# Side-chain replacements in a nanobody against ribosomal protein bL17

The target is the bacterial large ribosomal subunit protein bL17.

Target sequence: MATRRLGRQTGHRMALLRNLAANLFTHGKITTTEAKAKEVARTADKLITLAAKGDLHSRRLVLSFLPDKEVVTKLFDTLGPDYKGREAGASGGRGGRTRIVRKGPRRGDGAPMVILELV

Starting nanobody, numbered sequentially along its chain: QVQLQESGGGLVQPGGSLRLSCAASGFTIELYIMSWVRQAPGEGREWVSSIVVPLDLKYYADSVKGRFTIARDNVKNTLYLLMDSLKSDDTAVYYCARVKFVGNDFEVDYWGQGTQVTVSS

This is the structural model for those sequences.
């Protein structure tokens, strides 16, 4: 009964975060609200750091979060090594891992929309 | 065999603090979403907090934000709930729960036995 009531709002946020991060890695960009993009950007940065580390333990940790083995394979075989080869960059600069491009408010509720891209 | 054993509950005055522990065996807490859920007398279970590992993303119910902190110790395989500024409304049995993704949903697959927290004026 109560097993699926584990903080409904929080469960939805976790599932959304998980799926948006997977889509970012699969397609290189996502369109979402600015608030969600900031959260996804932080999540993606941590996942890329684990992938750059590249060891088995890091892979197991990422597999426990991301929904799709193919996404994890791409992350560890392609994205992680690519980012590891760059200088240590701060997030938000030209050496960062993502960027946010504003798109303006969406119809309906007016939420500020952005494109979040891997760079 | 999966087991979750809570401890650290007790009687405390309003404004006081407690640290709950949940010792896990049979699995590695680092690989799962771990949660605290409480049940006050005569009420249903209320979600309190979750930690989404390995990212250490921490979520709190509005009723406890700013007062409670969820944490883990991977070496001891133990989940914690640090409770500050306790109020009488926090009186409940507190349960540790292991949570997993099932498709796009979340399910508790193991519950602990619970530890009683009583905040009395």
């Amino acid at each position: 009964m109560a097993t699926r009531r584990l903080g409904r709002q929080t469960g939805h946020r976790m599932a959304l975060l998980r799926n948006l991060a997977a889509n970012l890695f699969t397609h290189g960009k996502i369109t979402t609200t600015e608030a969600k993009a900031k959260e996804v950007a932080r999540t993606a940065d941590k996942l890329i750091t684990l992938a750059a580390k590249g060891d088995l333990h890091s892979r197991r940790l990422v597999l426990s979060f991301l929904p799709d083995k193919e996404v994890v394979t791409k992350l560890f075989d392609t994205l992680g090594p690519d980012y590891k080869g760059r200088e240590a960059g701060a997030s938000g600069g030209r050496g960062g891992r993502t960027r946010i491009v504003r798109k303006g408010p969406r119809r309906g509720d007016g939420a500020p929309m952005v494109i979040l891209e891997l760079v | 065999q999966v087991q979750l054993q809570e401890s650290g509950g007790g009687l405390v005055q309003p404004g006081g603090s407690l640290r709950l522990s949940c010792a896990a065996s049979g699995f590695t807490i680092e690989l799962y979403i771990m949660s605290w859920v409480r049940q006050a007398p005569g009420e249903g279970r209320e979600w309190v907090s979750s930690i989404v590992v390995p990212l250490d993303l921490k979520y709190y119910a509005d009723s406890v934000k700013g007062r409670f902190t969820i944490a883990r110790d991977n070496v001891k395989n133990t989940l914690y709930l640090l409770m500050d500024s306790l109020k009488s409304d926090d009186t409940a049995v507190y349960y540790c729960a292991r949570v997993k993704f099932v498709g796009n949903d979340f399910e508790v697959d193991y519950w602990g036995q619970g530890t009683q927290v009583t905040v009395s004026s």

All structures and outcomes described here are predicted by computation, and none has been measured in an experiment.

## 1. Ser50Lys

Where Ser50Lys is made in CDR2, the nanobody's predicted affinity falls sharply. Ser50 only grazes target Leu6, and the lysine mutant cannot be placed reliably on the target, so there are no new contacts to inspect. A long, charged side chain may not fit here. The starting sequence remains the parent, the design on which the next mutant is built.

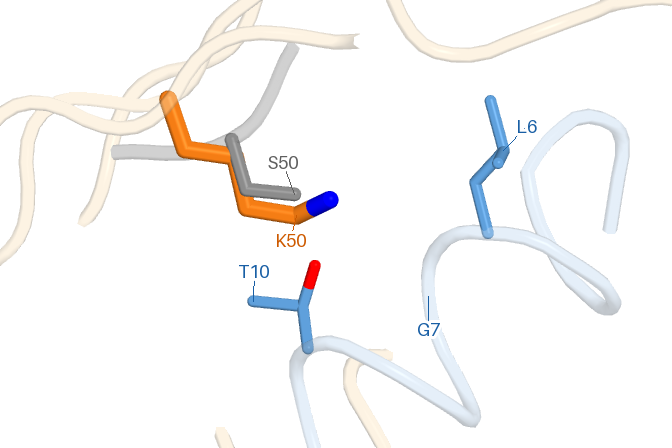
Ser50Lys is shown with the old side chain in gray, the new one in orange, and target Leu6, Gly7 and Thr10 in blue. Dashes in these pictures mark polar contacts in a single prediction; the text goes by what most predictions agree on, which may be fewer bonds.

## 2. Leu57Ile + Phe106Val

Engineered into the parent, Leu57Ile + Phe106Val tightens modelled binding. In CDR2, Ile57 brushes target Leu17 and Thr43, as leucine does. In CDR3, Phe106 lies against a target helix at Gly11, Met14 and Ala15, and the smaller valine gives up only Ala15. Compact, branched side chains may fit these surfaces more comfortably, but the contacts show no clear gain, and neither replacement can be credited alone. Both are carried forward.

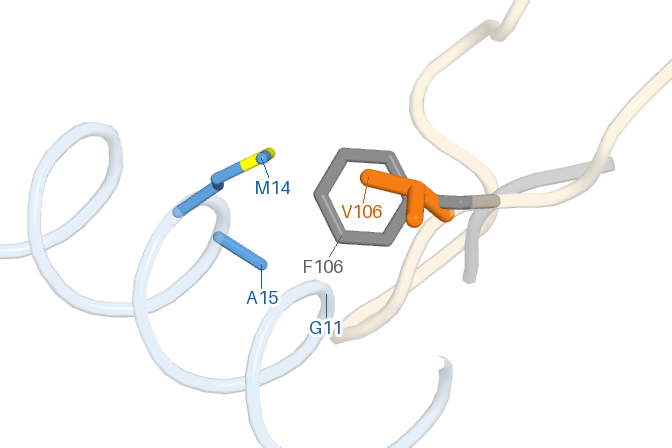
Phe106Val is shown beside target Gly11, Met14 and Ala15.

## 3. Asp105Ser

Versus the parent, Asp105Ser is predicted to bind about equally well. Asp105, in CDR3, hydrogen-bonds to the side chain and backbone of target His12, whereas serine merely skims Gly11, His12 and Ala15. Binder Tyr59 gains a contact with target Thr10. The aspartate's bonds seem to add little net benefit, perhaps because they displace similar bonds to water. The parent keeps Asp105.

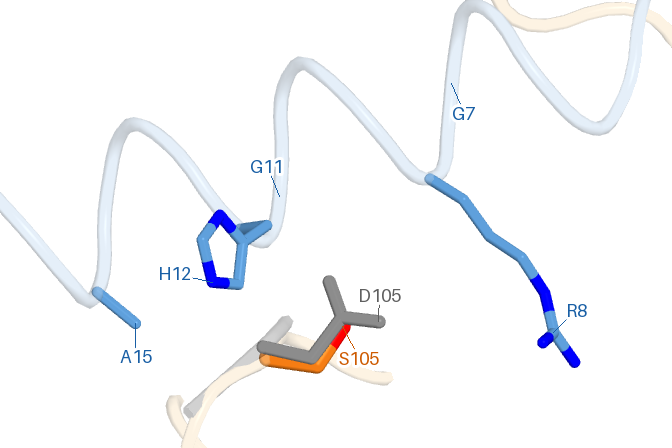
Asp105Ser is shown near target Gly11, His12 and Ala15.

## 4. Pro54Leu

Pro54Leu is expected to strengthen the complex. Pro54, in CDR2, rests on a hydrophobic patch formed by target Leu50, Leu61 and Phe65, and leucine retains Leu50 and Leu61. Binder Leu31 now meets target Ser64 and bonds to it through its backbone, while binder Tyr59 reaches target Thr10. Hydrogen bonds from binder Glu30 to target His57 and from binder Gly103 to target Arg18 disappear. The benefit may therefore come from a resettling of the wider interface. Leu54 enters the parent.

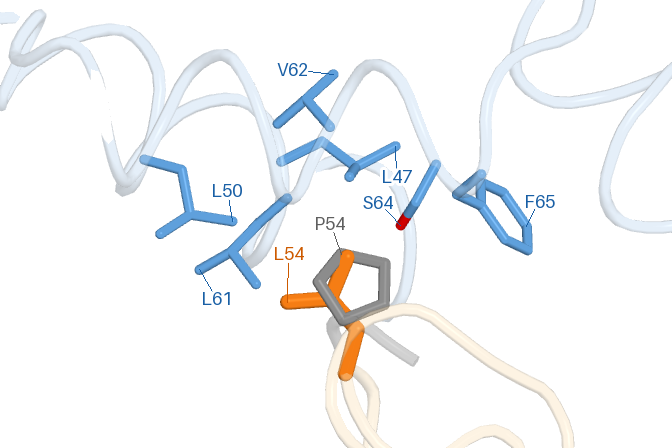
Pro54Leu is shown among target Leu50, Leu61, Ser64 and Phe65.

## 5. Ser50Asn

For Ser50Asn, the prediction is weaker binding. Serine sits just within reach of target Leu6 and Met14, whereas asparagine presses against Thr10. Closer contact need not help: the larger amide may crowd the site or lose water without finding a hydrogen-bond partner. Ser50 stays.

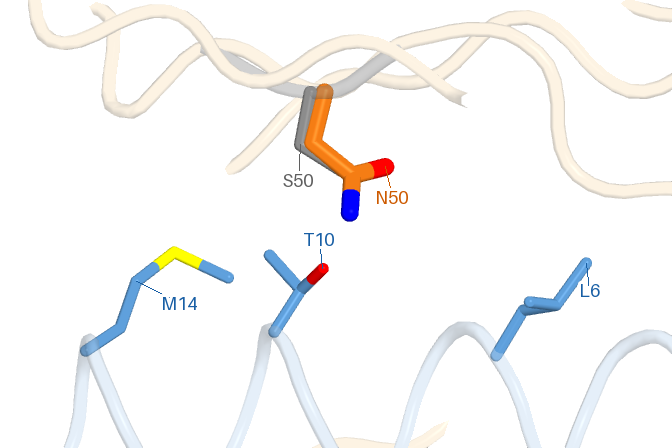
Ser50Asn is shown with target Leu6, Thr10 and Met14.

## 6. Glu30Leu

With Glu30Leu in CDR1, computed affinity drops steeply. Both side chains lie against target Leu61, so the visible changes are elsewhere. Binder Leu31 loses its contact with target Leu61 and its backbone hydrogen bond to Ser64, and binder Val52 parts from target Met14. Leucine looks well matched to a hydrophobic partner, yet it appears to disturb the fit of other residues. The parent keeps Glu30.

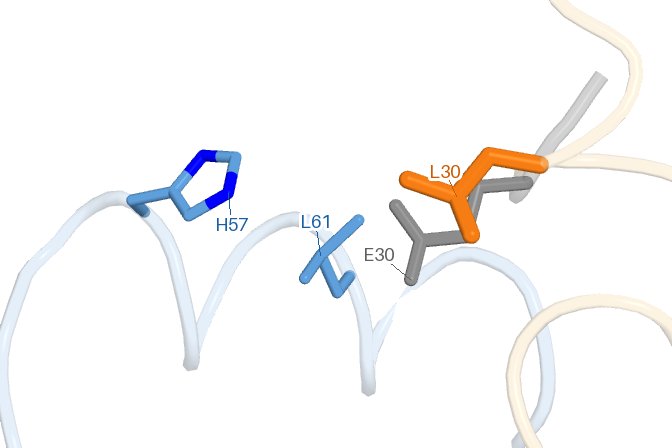
Glu30Leu is shown beside target His57 and Leu61.

## 7. Asp56Ser + Phe101Asp

Introduced into the parent, Asp56Ser + Phe101Asp greatly loosens predicted binding, and no dependable model of the complex emerges. Asp56, in CDR2, has only a glancing contact with target Lys46. Phe101, in CDR3, nestles against target Met14, Ala15, Arg18 and Phe65. Trading that ring for a short carboxylate on a largely nonpolar surface is the likelier cause, although the pair does not isolate it. Neither replacement is kept.

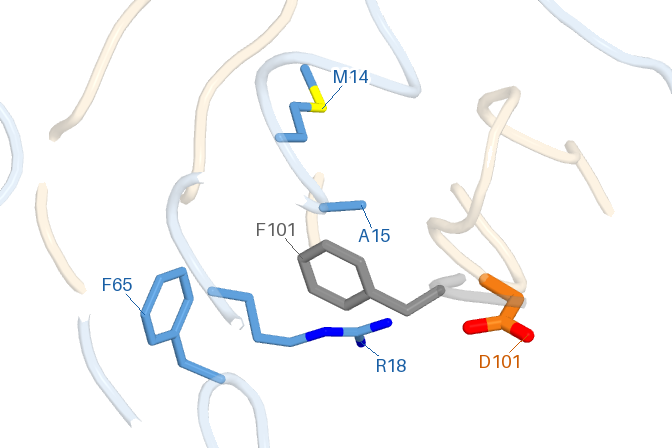
Phe101Asp is shown among target Met14, Ala15, Arg18 and Phe65.

## 8. Leu54His

Compared with the parent, Leu54His binds about as well in the model. Histidine keeps leucine's contact with target Leu61, loses Leu50, and hydrogen-bonds to Ser64 and the Leu61 backbone. Binder Glu30 regains its bond to target His57. Against this, binder Leu31 loses its bond to target Ser64, and binder Val52 and Leu55 leave target Met14 and Thr43, respectively. The gains and losses plausibly cancel, and Leu54 stays.

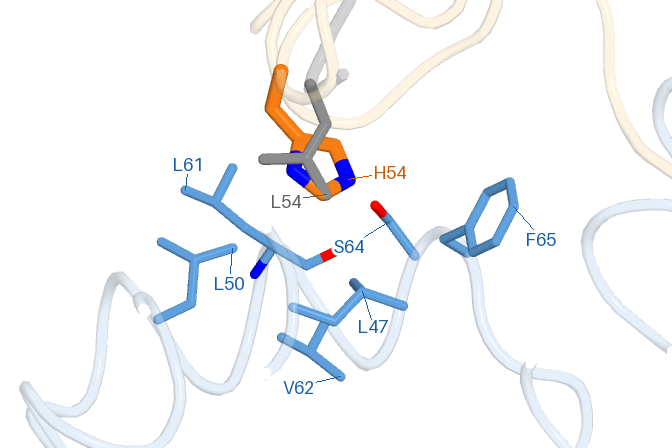
Leu54His is shown with target Leu50, Leu61, Ser64 and Phe65.

## 9. Tyr59His

Tyr59His is expected to weaken the complex severely. Tyr59, in CDR2, lies across target Thr10, Arg13 and Met14 and hydrogen-bonds to Glu39. Histidine preserves that bond but covers only Met14. Elsewhere, binder Ile57 and Gly103 gain contacts while Val52 and Leu55 lose some. The bond to target Glu39 thus seems insufficient without the broader ring. Tyr59 is retained.

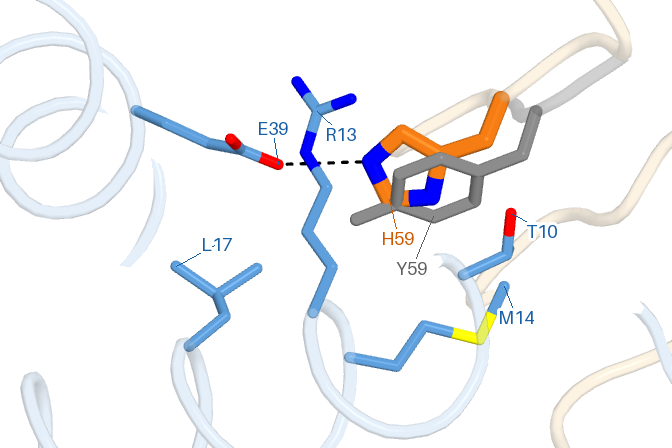
Tyr59His is shown with target Thr10, Arg13, Met14 and Glu39.

## 10. Val52Ile

For Val52Ile, the prediction is better binding. This CDR2 position touches target Met14 and Phe65 before and after the replacement. Isoleucine keeps valine's branched shape and adds one carbon, which probably fills the space between these hydrophobic partners more completely. Ile52 enters the parent.

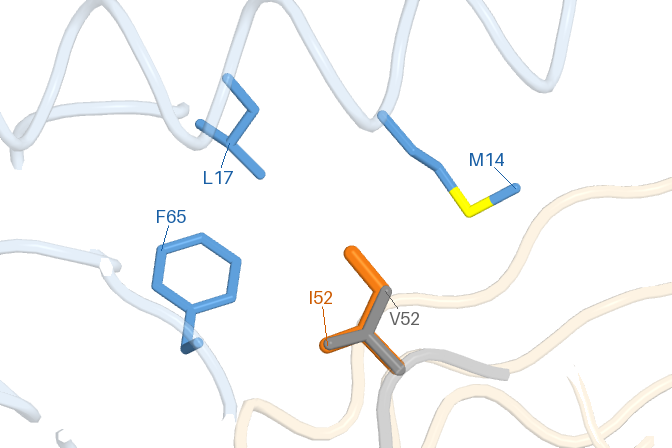
Val52Ile is shown beside target Met14, Leu17 and Phe65.

## 11. Glu30Met + Ser35Val

Where Glu30Met + Ser35Val is made in CDR1, predicted affinity falls a long way. Local contacts hardly change: residue 30 still rests on target Leu61, and residue 35 still grazes target Leu6. In CDR3, however, Val108 loses both its packing and its backbone-to-backbone hydrogen bond with target Arg4. The damage may be indirect, and it cannot be assigned to either replacement. Both are set aside.

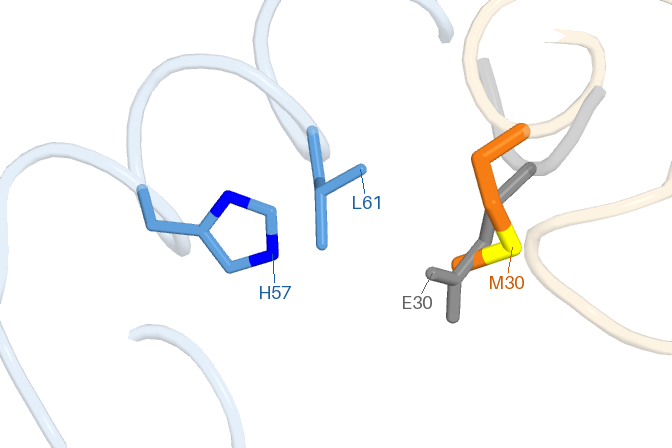
Glu30Met is shown near target His57 and Leu61.

## 12. Glu30Ile + Leu54Pro

Built into the parent, Glu30Ile + Leu54Pro tightens computed binding. Ile30 meets target Leu61, as glutamate does. Pro54 also holds Leu61, but lacks the contact with target Leu50 and the backbone bond to Lys46 that Leu54 makes in this parent.

The rest of CDR2 adjusts. Binder Ser50, Leu55 and Ile57 settle against target Met14, Leu47 and Thr43, respectively, while binder Leu55 leaves target Thr43 and binder Tyr59 leaves target Thr10. Since leucine outperforms proline in mutant 4, either Ile30 outweighs a cost at position 54 or the preference there depends on the surrounding sequence. Both replacements are carried forward.

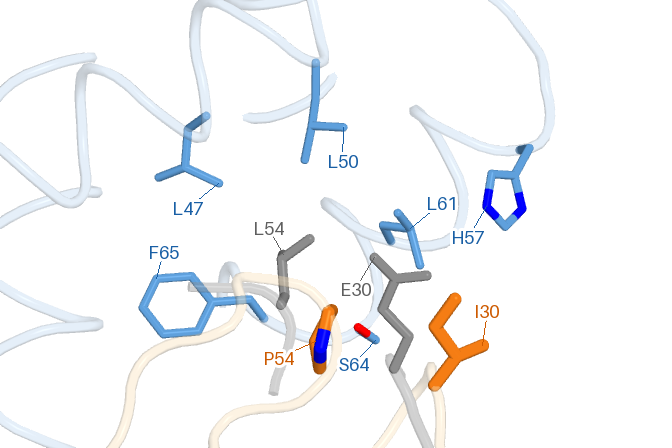
Glu30Ile + Leu54Pro is shown with target Leu47, Leu50, His57, Leu61 and Phe65.

## 13. Pro54Leu + Tyr59Phe

Versus the parent, Pro54Leu + Tyr59Phe is predicted to bind far worse. Leu54 adds target Leu50 to its contact with Leu61. Phe59 still covers target Arg13 and Met14 but has no hydroxyl to offer Glu39. Binder Ile57 gains target Leu17, while binder Leu31 and Trp111 lose their packing against target Arg60 and Thr3, respectively. The missing hydroxyl is a reasonable suspect, though Leu54 may share the responsibility. The parent is unchanged.

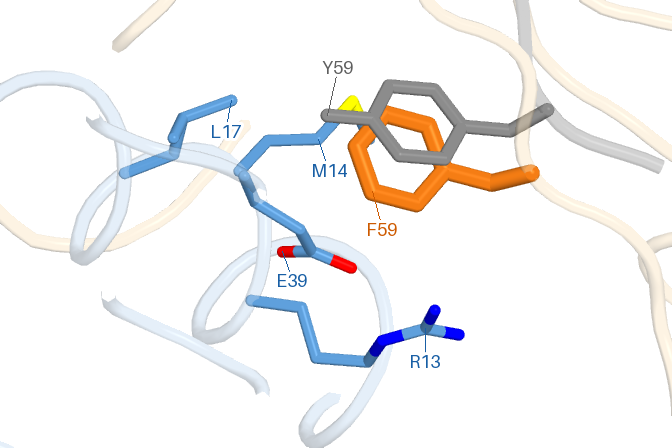
Tyr59Phe is shown with target Arg13, Met14, Leu17 and Glu39.

## 14. Ile30Gln

Ile30Gln is expected to leave the strength of the complex about the same. Glutamine maintains the contact with target Leu61 and adds a hydrogen bond to His57, which may only repay the cost of removing water from its amide. A polar side chain can apparently serve here as well as isoleucine. Ile30 stays.

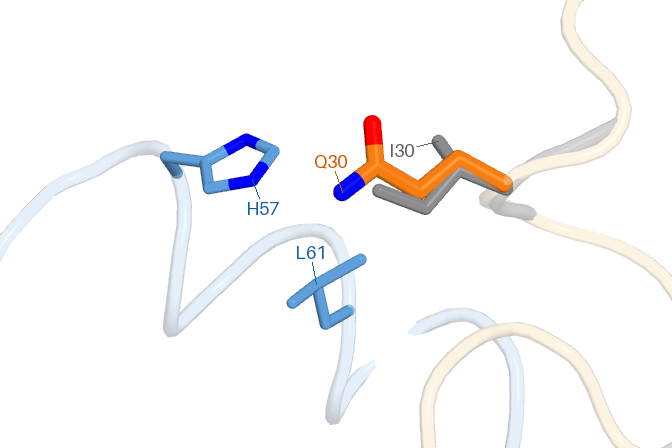
Ile30Gln is shown beside target His57 and Leu61.

## 15. Tyr59Glu

For Tyr59Glu, the model points to worse binding. Glutamate forms a salt bridge with target Arg13 but gives up tyrosine's packing against Arg13 and Met14 and its bond to Glu39. Binder Leu31 also loses target Arg60. The charge pair seems a poor substitute for the ring and hydroxyl, and target Glu39 may repel the new carboxylate. Tyr59 is kept.

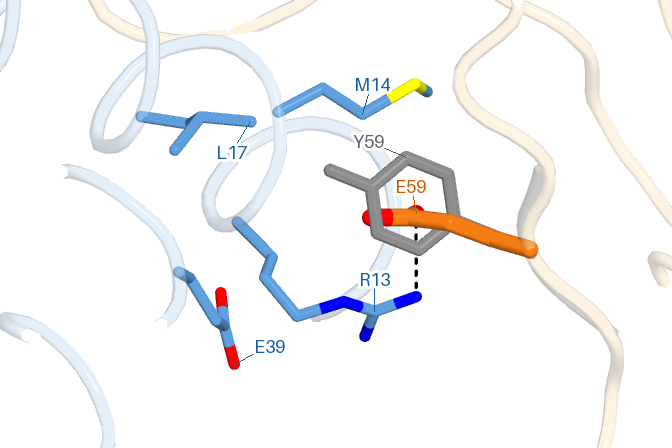
Tyr59Glu is shown among target Arg13, Met14, Leu17 and Glu39.

## 16. Ser50Tyr

With Ser50Tyr, predicted affinity declines. Ser50 rests against target Met14 in this parent, and tyrosine adds contact with Thr10 and a hydrogen bond to the Leu6 backbone. Binder Val37, Trp47 and Tyr59 also gain contacts. In CDR3, however, Val106 leaves target Leu6, Glu107 loses its salt bridge to target Arg4, and Val108 no longer packs against that arginine. The bulky ring may wedge CDR3 away from the target's N-terminal loop. Ser50 is retained.

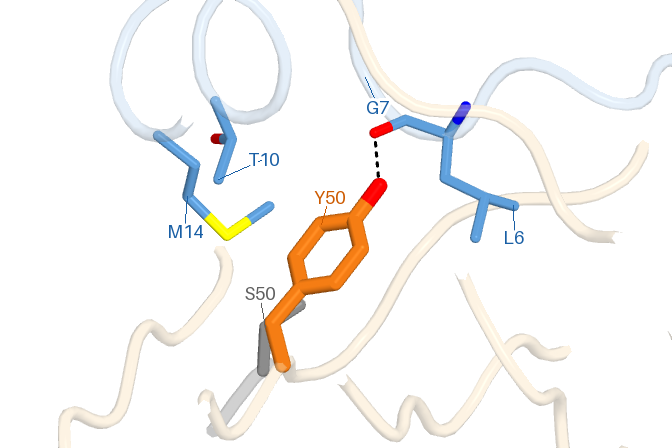
Ser50Tyr is shown with target Leu6, Gly7, Thr10 and Met14.

## What bL17 wants from a binder

The best design is mutant 12, which is predicted to bind far better than the starting nanobody. It carries Glu30Ile + Val52Ile + Leu57Ile + Phe106Val, with the original proline at position 54.

Final sequence: QVQLQESGGGLVQPGGSLRLSCAASGFTIILYIMSWVRQAPGEGREWVSSIIVPLDIKYYADSVKGRFTIARDNVKNTLYLLMDSLKSDDTAVYYCARVKFVGNDVEVDYWGQGTQVTVSS

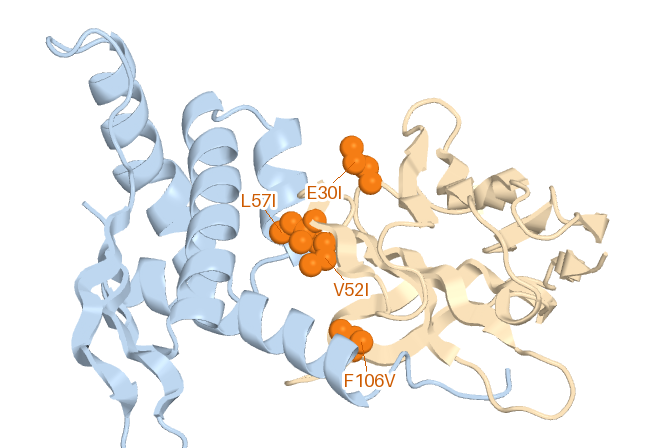
The final complex is shown with the target in pale blue, the binder in pale orange, and the side chains that differ from the start as orange spheres.

The predictions favor a hydrophobic center built around target Met14 and Phe65. Binder Ile52 and Phe101 touch both, with Ile33, Leu55, Ile57 and Val106 extending the nonpolar surface. Modest changes in shape do well here, most clearly isoleucine at 52. At binder position 59 they favor tyrosine, whose ring covers target Arg13 and Met14 while its hydroxyl reaches Glu39. At position 50, small serine outperforms lysine, asparagine and tyrosine.

Around target Leu61, the modelled preferences are less simple. Isoleucine or glutamine serves at binder position 30 alongside Pro54, whereas the mutants bearing leucine or methionine there alongside Leu54 fare badly. Position 54 can accommodate proline, leucine or histidine, depending on the background. The favored design also keeps binder Leu31 against target Arg60, Leu61 and Ser64, and binder residues 106 to 108 against target Arg4 and Leu6.

The predictions argue against enlarging binder Ser50, replacing Tyr59 and, less certainly, putting a charge in place of Phe101. They also give little reason to add a hydrogen bond or salt bridge at the expense of existing packing.